# Mutating a minibinder against a Bacteroidota ABC transporter

The target was an ABC transporter from Bacteroidota, possibly just one domain of the protein. Its binding site spanned helices, strands and loops, with aromatic and aliphatic side chains set among charged ones.

Target sequence: MTIALNKAGKRFNRDWIFRNLSGRFESGNSYAIIGANGSGKSTFLQVIAGALHLNEGNCTWTAGNPVPSEKIYRYVACCAPYLELIEEMTLLELLGFHQQFKPFMAGITPKKIVEELGMQAAAHKRIQQFSSGMKQRAKLAQCIYSDTPIVLLDEPCTNLDRQGIDLYYTLIDQYCKDRLVLVGSNDEVEYKFCRQQLSMMDYKVF

The starting design was an 80-residue minibinder with three helices: MTKKQKKLIELMVDDLVEVLIKFDPERFNFENNPETAFGVALGYFLGYIGYKDFEETEEQKDYFIELFKEKFRKALREKR

The two are predicted to dock like this:
């Protein structure tokens, strides 16, 4: 998977979130997307995910062949504070449902996921009954275990304790080495494994 | 909305309807369980598009929900 932006700009009404942004992102690499809160990190990740369209420039996705922007949602797994879980489902139902859209990695089952999360006692609880830390672990699981070429992590350690952060690192190391990983963060703990960085402050319009 | 944004939403709705009909069509029938069906449909949409209070996102959400209702009813009738 290759993602290329050429002089990309995104605005809401008359307010430019970022402008004149060019960059290239390739599978097998991890990229930190950094900047102050409100600098456009989440907006940038949503453009990469194909969820938001650009006002200027272009974004292209290539997986051997060009991928149309309206089909990118099938190639992306996302974890972010502004994305919601299906809270009416139990954890096992959620994982079983999710795999119908985005199959998990080879040999990974909902049961194995629940065991790796350490959430066997909560497996049959509805997501709406989860603590914020439990919801964050479920979001990470839904994202990282999905067999997709693009992994987008926006503030992935939000609401996690030390054990949850250690789990995050274990999952990244185990399942994300050959994927295209972008981490939107202001906390080095979340992106210290990333070998490349992009600062949204460089593309902010004042 | 642009033509590409409408196409994205159409593809997402088609995928969702296909899965819900196979997974549990009685549980997710709007006529019988509107709260459950609406909650799952919104959860699926917001699980990708986002929970941002942007005017563009609200327009997309409204289109998604109306198209989901239409296509789910059609798919349920055709299964019967």
């Amino acid at each position: 998977m290759t993602i290329a932006l050429n002089k990309a700009g995104k605005r809401f009404n008359r307010d430019w979130i970022f402008r004149n942004l060019s960059g290239r992102f390739e599978s097998g690499n991890s990229y930190a997307i950094i900047g102050a809160n409100g600098s456009g990190k989440s907006t940038f990740l949503q453009v990469i995910a194909g969820a938001l369209h650009l006002n200027e420039g272009n974004c292209t996705w290539t997986a051997g062949n060009p991928v149309p922007s309206e089909k990118i949602y099938r190639y992306v797994a996302c974890c972010a504070p502004y994305l919601e879980l299906i809270e009416e489902m139990t954890l096992l139902e959620l994982l079983g449902f999710h795999q119908q859209f985005k199959p998990f990695m080879a040999g990974i089952t909902p049961k194995k996921i629940v065991e790796e999360l350490g959430m066997q006692a909560a497996a049959h609880k509805r997501i709406q009954q989860f603590s914020s830390g439990m919801k964050q672990r479920a979001k990470l699981a839904q994202c990282i275990y999905s067999d997709t070429p693009i992994v987008l992590l926006d503030e992935p350690c939000t609401n996690l304790d030390r054990q949850g952060i250690d789990l995050y690192y274990t999952l990244i190391d185990q399942y994300c080495k050959d994927r295209l990983v972008l981490v939107g963060s202001n906390d080095e703990v979340e992106y210290k494994f990333c070998r490349q960085q992009l600062s949204m402050m460089d593309y902010k319009v004042f | 909305m642009t033509k590409k944004q409408k196409k994205l939403i159409e593809l997402m709705v088609d995928d969702l309807v296909e899965v819900l009909i196979k997974f549990d069509p009685e549980r997710f029938n709007f006529e019988n369980n509107p709260e459950t069906a609406f909650g799952v449909a919104l959860g699926y949409f917001l699980g990708y598009i986002g929970y941002k209070d942007f005017e563009e996102t609200e327009e997309q959400k409204d289109y998604f929900i109306e198209l989901f209702k239409e296509k789910f009813r059609k798919a349920l009738r055709e299964k019967r």

All structures and binding outcomes here were computed, not measured. Each candidate was made from, and compared with, the best design up to that point, called the parent sequence. Residues belong to the binder unless identified as the target's.

## F23K, G39Y and E55T

The short version for F23K, G39Y and E55T: much worse predicted binding. The candidate could not be placed reliably on the target, so its contacts were unknown. In the parent sequence, F23 had rested on target F97, G39 had grazed target E88, and E55 had no consistent partner. Losing an aromatic contact or crowding the glycine's position could each have mattered.

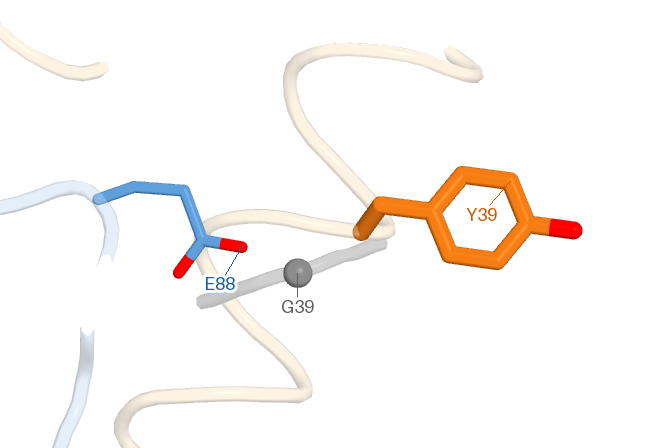
G39Y near target E88, with the variant overlaid on the earlier pose, the old side chain gray, the new one orange and target residues blue. Throughout, dashed lines are the polar contacts of just the one model drawn; the text counts only contacts that most of the models share.

## K4S, D15A and F54D

The K4S, D15A and F54D variant was predicted to be a far weaker binder than the parent sequence. D15, in helix 1, had formed a salt bridge with target R74 and a hydrogen bond to target Y73. Alanine could make neither and kept only the packing on target F101. S4 gained a hydrogen bond to target S69, while D54 still touched target F12, though a carboxylate is a poor partner for that ring.

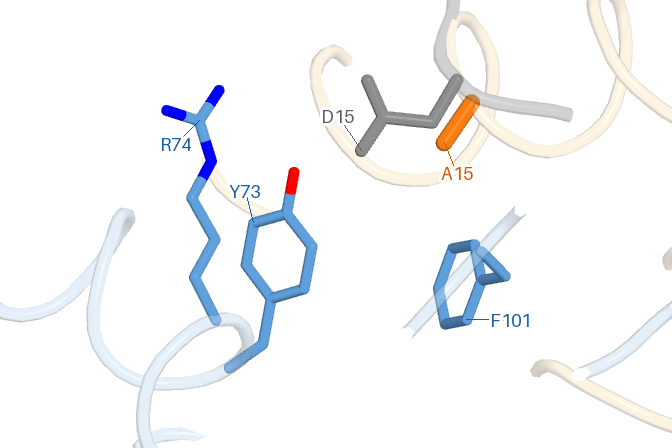
D15A with target Y73, R74 and F101.

## G39R

G39R on its own greatly weakened the modelled interaction. The arginine, in helix 2, only brushed target E84, and the binder shifted, losing the hydrogen bond from Q5 to target H53 and the packing of D15 on target F101. As with tyrosine earlier, the likely problem was too little room for a large side chain.

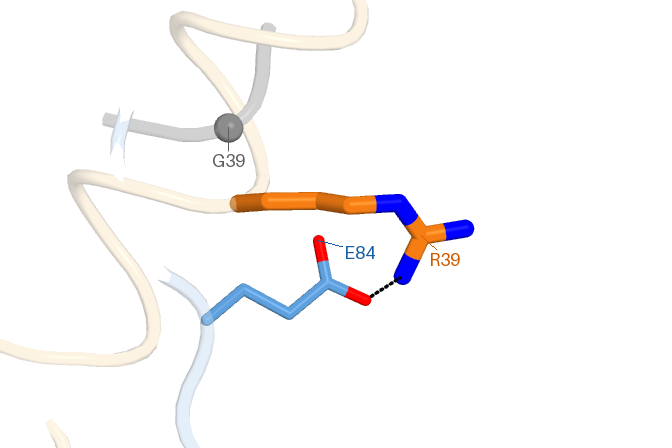
G39R near target E84, with the old binder overlaid on the new pose.

## Y51E

The Y51E variant was predicted to bind the target better. The local contacts did not explain why: this loop position lost a backbone hydrogen bond with target Y82 and put a negative charge near target E84. Elsewhere, however, M12 gained a backbone hydrogen bond to target Y73, L16 reached target F101, and R27 bonded to the backbone of target E88. The binder may simply have seated better. Y51E was carried forward.

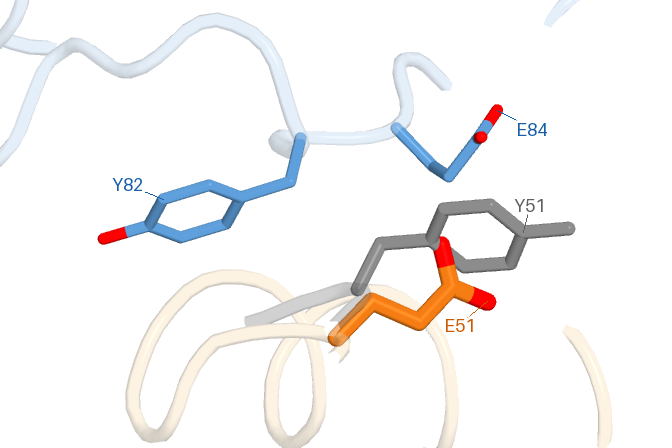
Y51E with target Y82 and E84.

## Q5V, E51F and Q60D

Swapped into the parent sequence, Q5V, E51F and Q60D severely impaired predicted binding. Valine could not reproduce Q5's hydrogen bond to target H53. F51 found no lasting partner, and D60 lost the glutamine's light touch on target A51. The pose moved and Y48 came away from target A49, but no single mutation could be blamed.

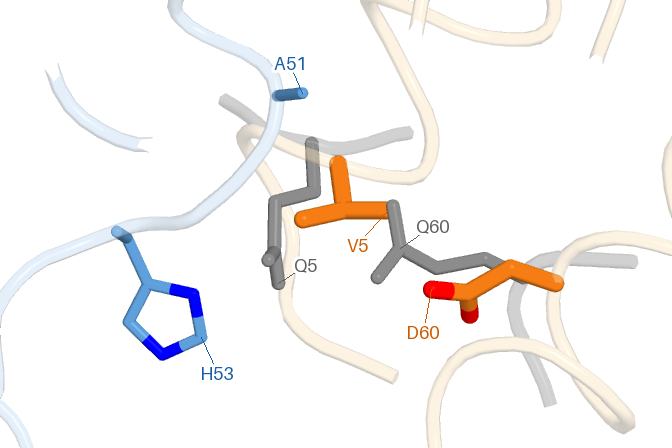
Q5V and Q60D with target A51 and H53.

## R27E, Y48F and F54I

Judged against the parent sequence, R27E, Y48F and F54I diminished predicted binding. The charge reversal at 27 traded a salt bridge with target E93 for one with target R126, leaving the glutamate near E93's like charge. F48 kept the tyrosine's packing but, lacking a hydroxyl, lost its hydrogen bonds to the backbone of target A49, G50 and A51. I54 still lay against target F12.

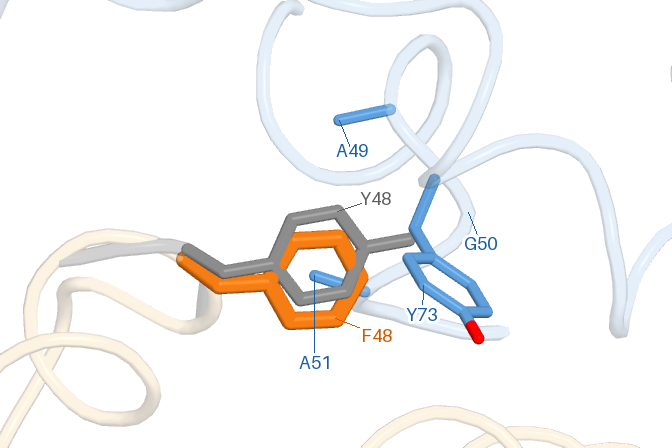
Y48F with target A49, G50, A51 and Y73.

## F54L

The short version for F54L: much worse binding expected. The loop phenylalanine had packed against target F12, whereas leucine made no sustained contact, and more distant interactions at M12, D15 and R27 were lost too. Aspartate and isoleucine had still reached target F12, but in candidates that also fared worse, suggesting that the flat aromatic ring was the best fit.

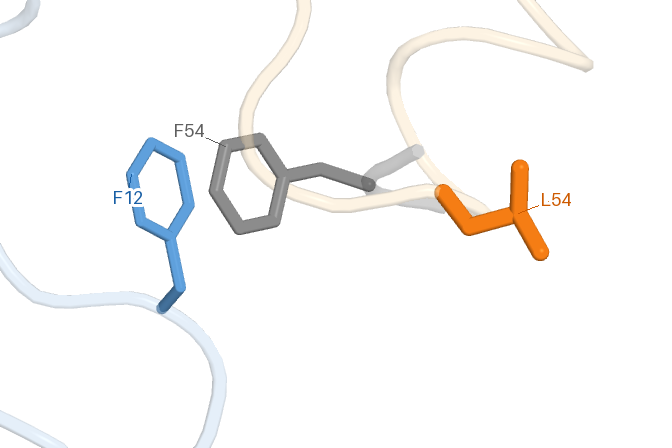
F54L beside target F12.

## L11I, F23H and E56A

The L11I, F23H and E56A variant was a far weaker binder in the model. Beta-branched I11 lost the leucine's packing on target K71 and its backbone hydrogen bond to target Y73. The more polar H23 left target M89 and F97. A56 gave up both a salt bridge with target K10 and a hydrogen bond to target H53. Any of these separate losses could have contributed.

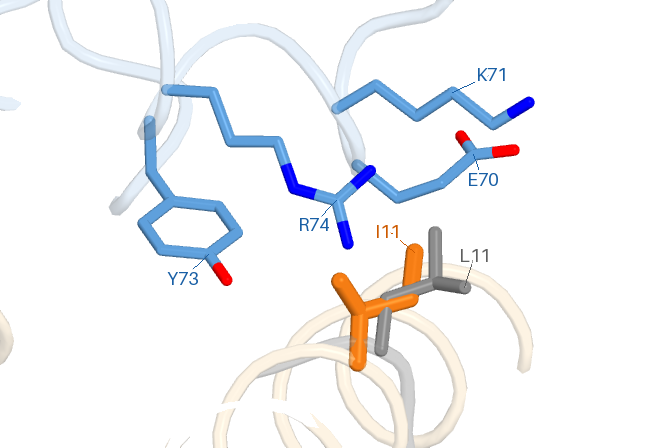
L11I with target E70, K71, Y73 and R74.

## G50S

G50S left the predicted interaction essentially unchanged. The loop serine packed on target Y82, which glycine had only skimmed, and L46 gained contacts with target E84. Meanwhile M12 and R27 lost hydrogen bonds, so gains and losses may have cancelled. The mutation was not kept.

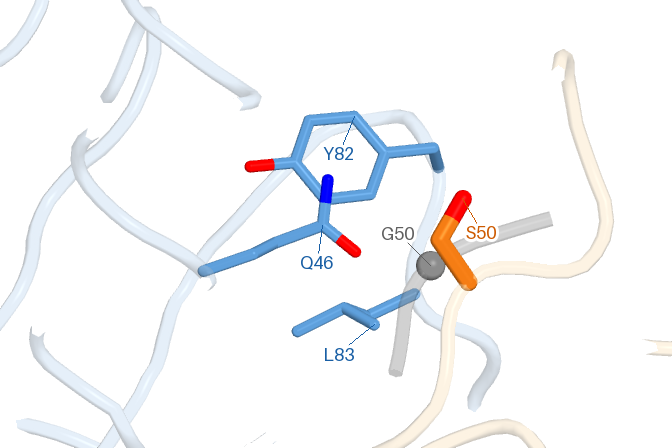
G50S with target Q46, Y82 and L83.

## D15S, R27K and K52E

The D15S, R27K and K52E variant was predicted to bind much worse. Serine lost the aspartate's interactions with target Y73 and R74. K27 preserved the salt bridge with target E93 but not the hydrogen bond to target E88, and E52 had no stable contact. The binder shifted, taking K7 and L8 off target E70. The change at 15 was a natural suspect, though it was not isolated.

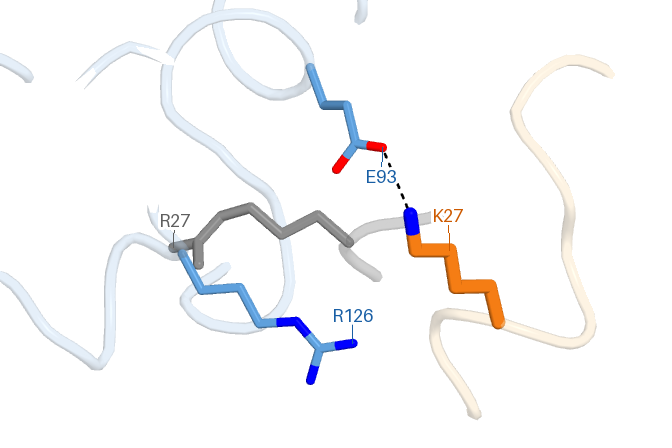
R27K with target E93 and R126, the old binder overlaid on the new pose.

## L20V

Introduced into the parent sequence, L20V did not appreciably alter computed binding. Valine packed on target F97 as leucine had, and F28 joined it there, while Q5, L11 and M12 each lost some contact. A smaller hydrophobic side chain apparently sufficed at this spot on helix 1. Leucine was retained.

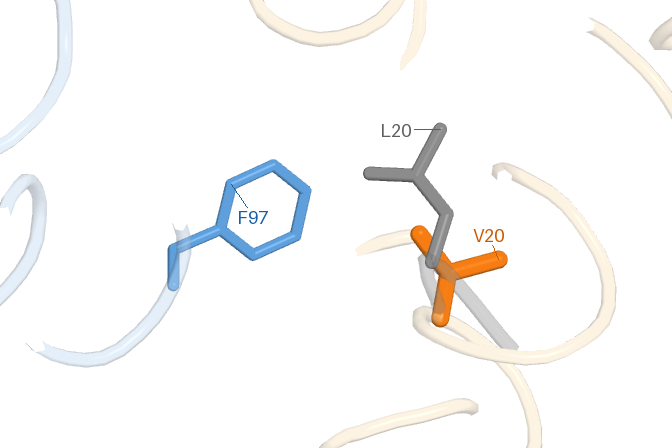
L20V against target F97.

## L8R, R27L and I49L

Relative to the parent sequence, L8R, R27L and I49L sharply reduced predicted binding. R8 hydrogen bonded to the backbone of target G50 but abandoned the leucine's packing on target Y73. L27 could not form the salt bridge with target E93. L49 only grazed target A51, where isoleucine had packed, and lost a backbone hydrogen bond to target Q46.

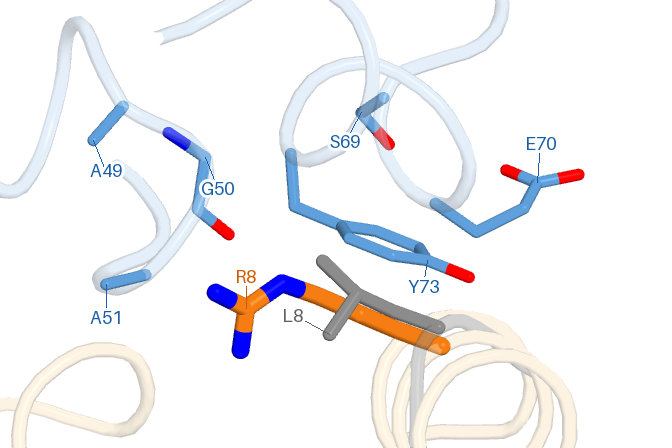
L8R with target G50, A51, E70 and Y73.

## L8M, Y48L and L76V

The short version for L8M, Y48L and L76V: better predicted binding. Flexible M8 kept the packing on target E70 and Y73 and also reached target A51. L48 stayed against target A51 and Y73 without the tyrosine's hydrogen bonds, so those were evidently dispensable in this combination. Position 76 had no regular target contact before or after.

Q5 also switched its hydrogen bond from target H53 to the backbone of target A51. Better nonpolar packing around target A51 and Y73 was a plausible explanation, although the mutations were not tested separately. All three were carried forward.

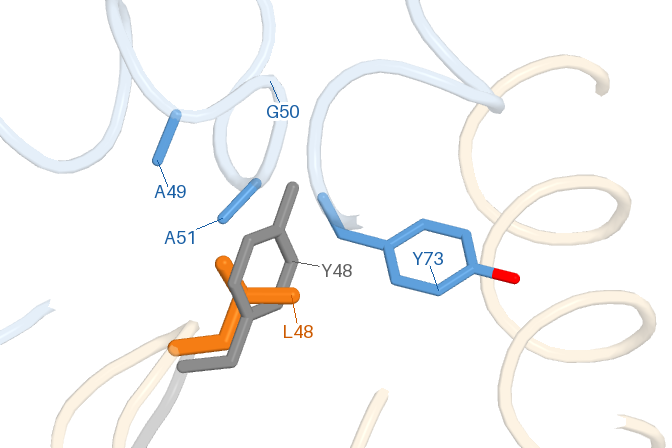
Y48L with target A49, G50, A51 and Y73.

## L20F, K52E and T57I

The L20F, K52E and T57I variant was about level with the parent sequence in predicted binding. F20 still packed on target F97, E52 lost the lysine's faint contact with target T43, and I57 added packing on target F12. This hinted that K52E had not driven the earlier loss alongside D15S and R27K. None was kept.

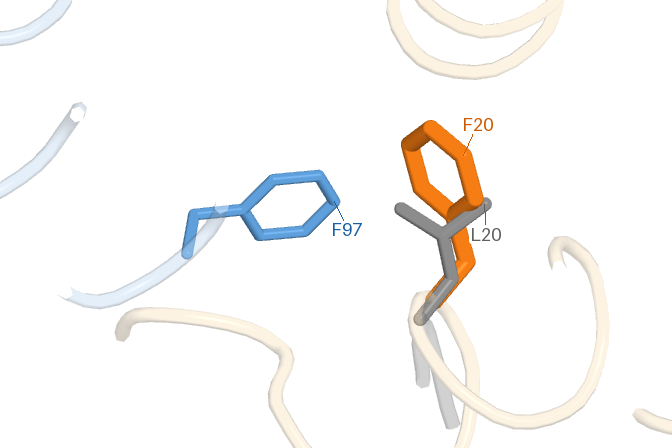
L20F against target F97.

## K52I

K52I weakened the modelled interaction. Where lysine had scarcely met the target, isoleucine packed on target F12, S42, Q46, L52 and Y82. Yet M12 and L16 both came off target F101. Filling this loop site may have pulled helix 1 from its seat, so more local contact did not mean a better interface.

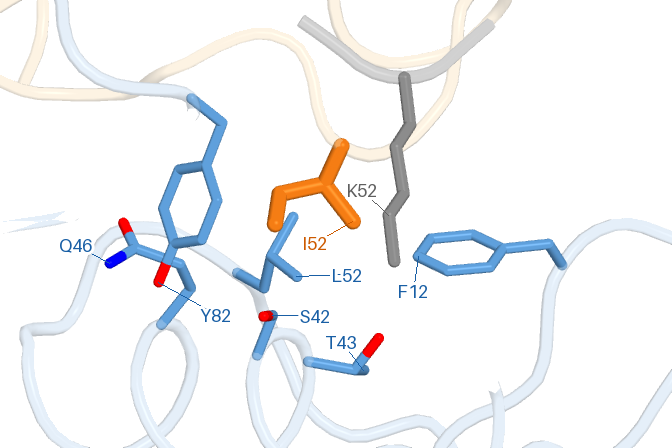
K52I with target F12, S42, Q46, L52 and Y82.

## M12S, G47S and E56D

The M12S, G47S and E56D variant was expected to bind far worse. S12 kept its interactions with target Y73 but no longer reached target F101. S47, like the glycine, made only glancing contacts. D56 retained the charge yet lost both target K10 and H53, probably because aspartate is a methylene shorter than glutamate.

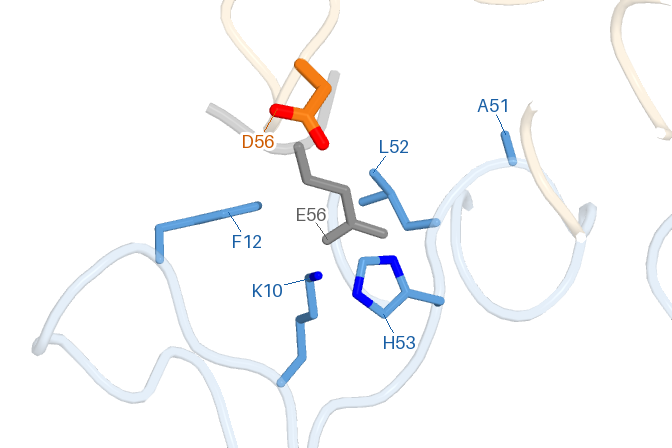
E56D with target K10, F12 and H53.

## Q60W

Placed in the parent sequence, Q60W badly impaired predicted binding. The glutamine, in helix 3, had hydrogen bonded to the backbone of target A51, and tryptophan established no contact in its place. Q5 lost its bond to that backbone too, and K4 its salt bridge with target E70. The bulky ring probably disturbed this polar network.

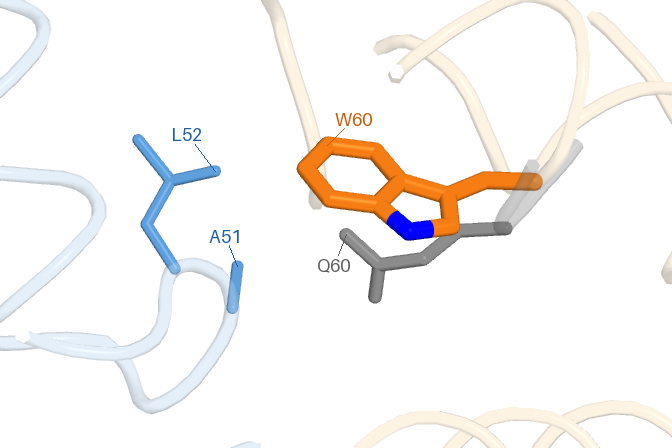
Q60W near target A51 and L52.

## M8A, L11A and L20Y

Compared with the parent sequence, M8A, L11A and L20Y greatly diminished predicted binding. A8 no longer reached target A51 or Y73, and A11 lost target E70. Y20 remained on target F97. Since position 20 had accepted valine and phenylalanine, the hollowed-out face of helix 1 was the likelier cause, though a cost from the tyrosine was not excluded.

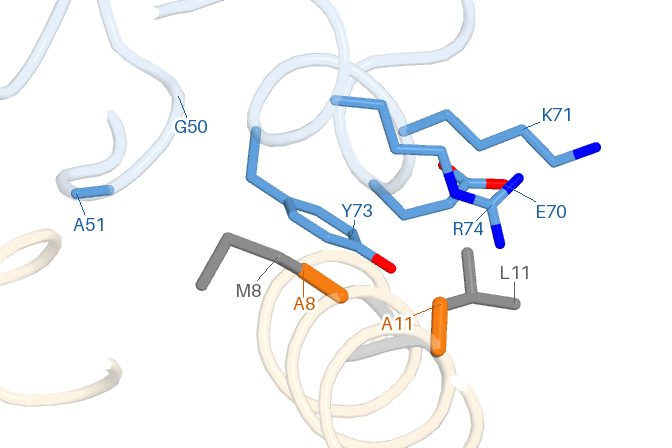
L11A and M8A with target A51, E70 and Y73.

## What this target wants from a binder

The best design overall carried L8M, Y48L, Y51E and L76V. It had a confidently modelled interface and was predicted to bind far better than the starting design.

Final sequence: MTKKQKKMIELMVDDLVEVLIKFDPERFNFENNPETAFGVALGYFLGLIGEKDFEETEEQKDYFIELFKEKFRKAVREKR

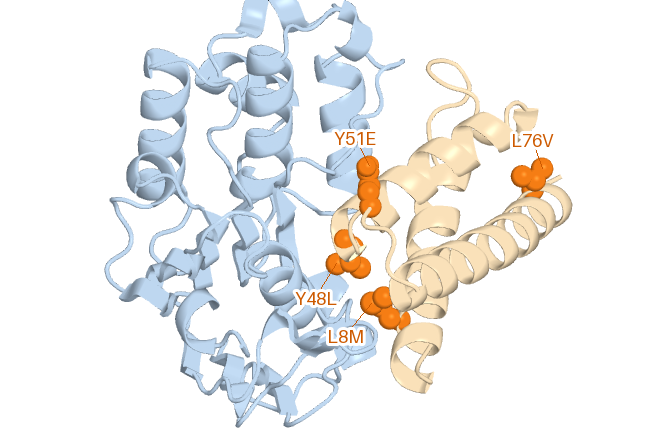
The final complex, with the target pale blue, the binder pale orange and side chains that differ from the start as orange spheres.

The predictions favored a broad hydrophobic face. M8, L11, M12 and L48 surrounded target Y73, while L16, V19, L20, F23 and Y44 covered the patch formed by target F97 and F101. Position 20 tolerated different sizes, and position 48 needed no hydroxyl in the final combination. At 54, the preference was for phenylalanine against target F12.

The favored polar residues had both the chemistry and the reach for their partners: aspartate at 15 for target R74 and Y73, glutamate at 56 for target K10 and H53, and glutamines at 5 and 60 for the backbone of target A51. Support for most of these came from combined mutations and was therefore less direct. Glutamate was preferred to tyrosine at 51, for reasons its own contacts left unclear.

The predictions argued against bulk at G39 or Q60, against trimming the nonpolar face of helix 1, and against added packing, as with isoleucine at 52, that came at the expense of contact with target F101.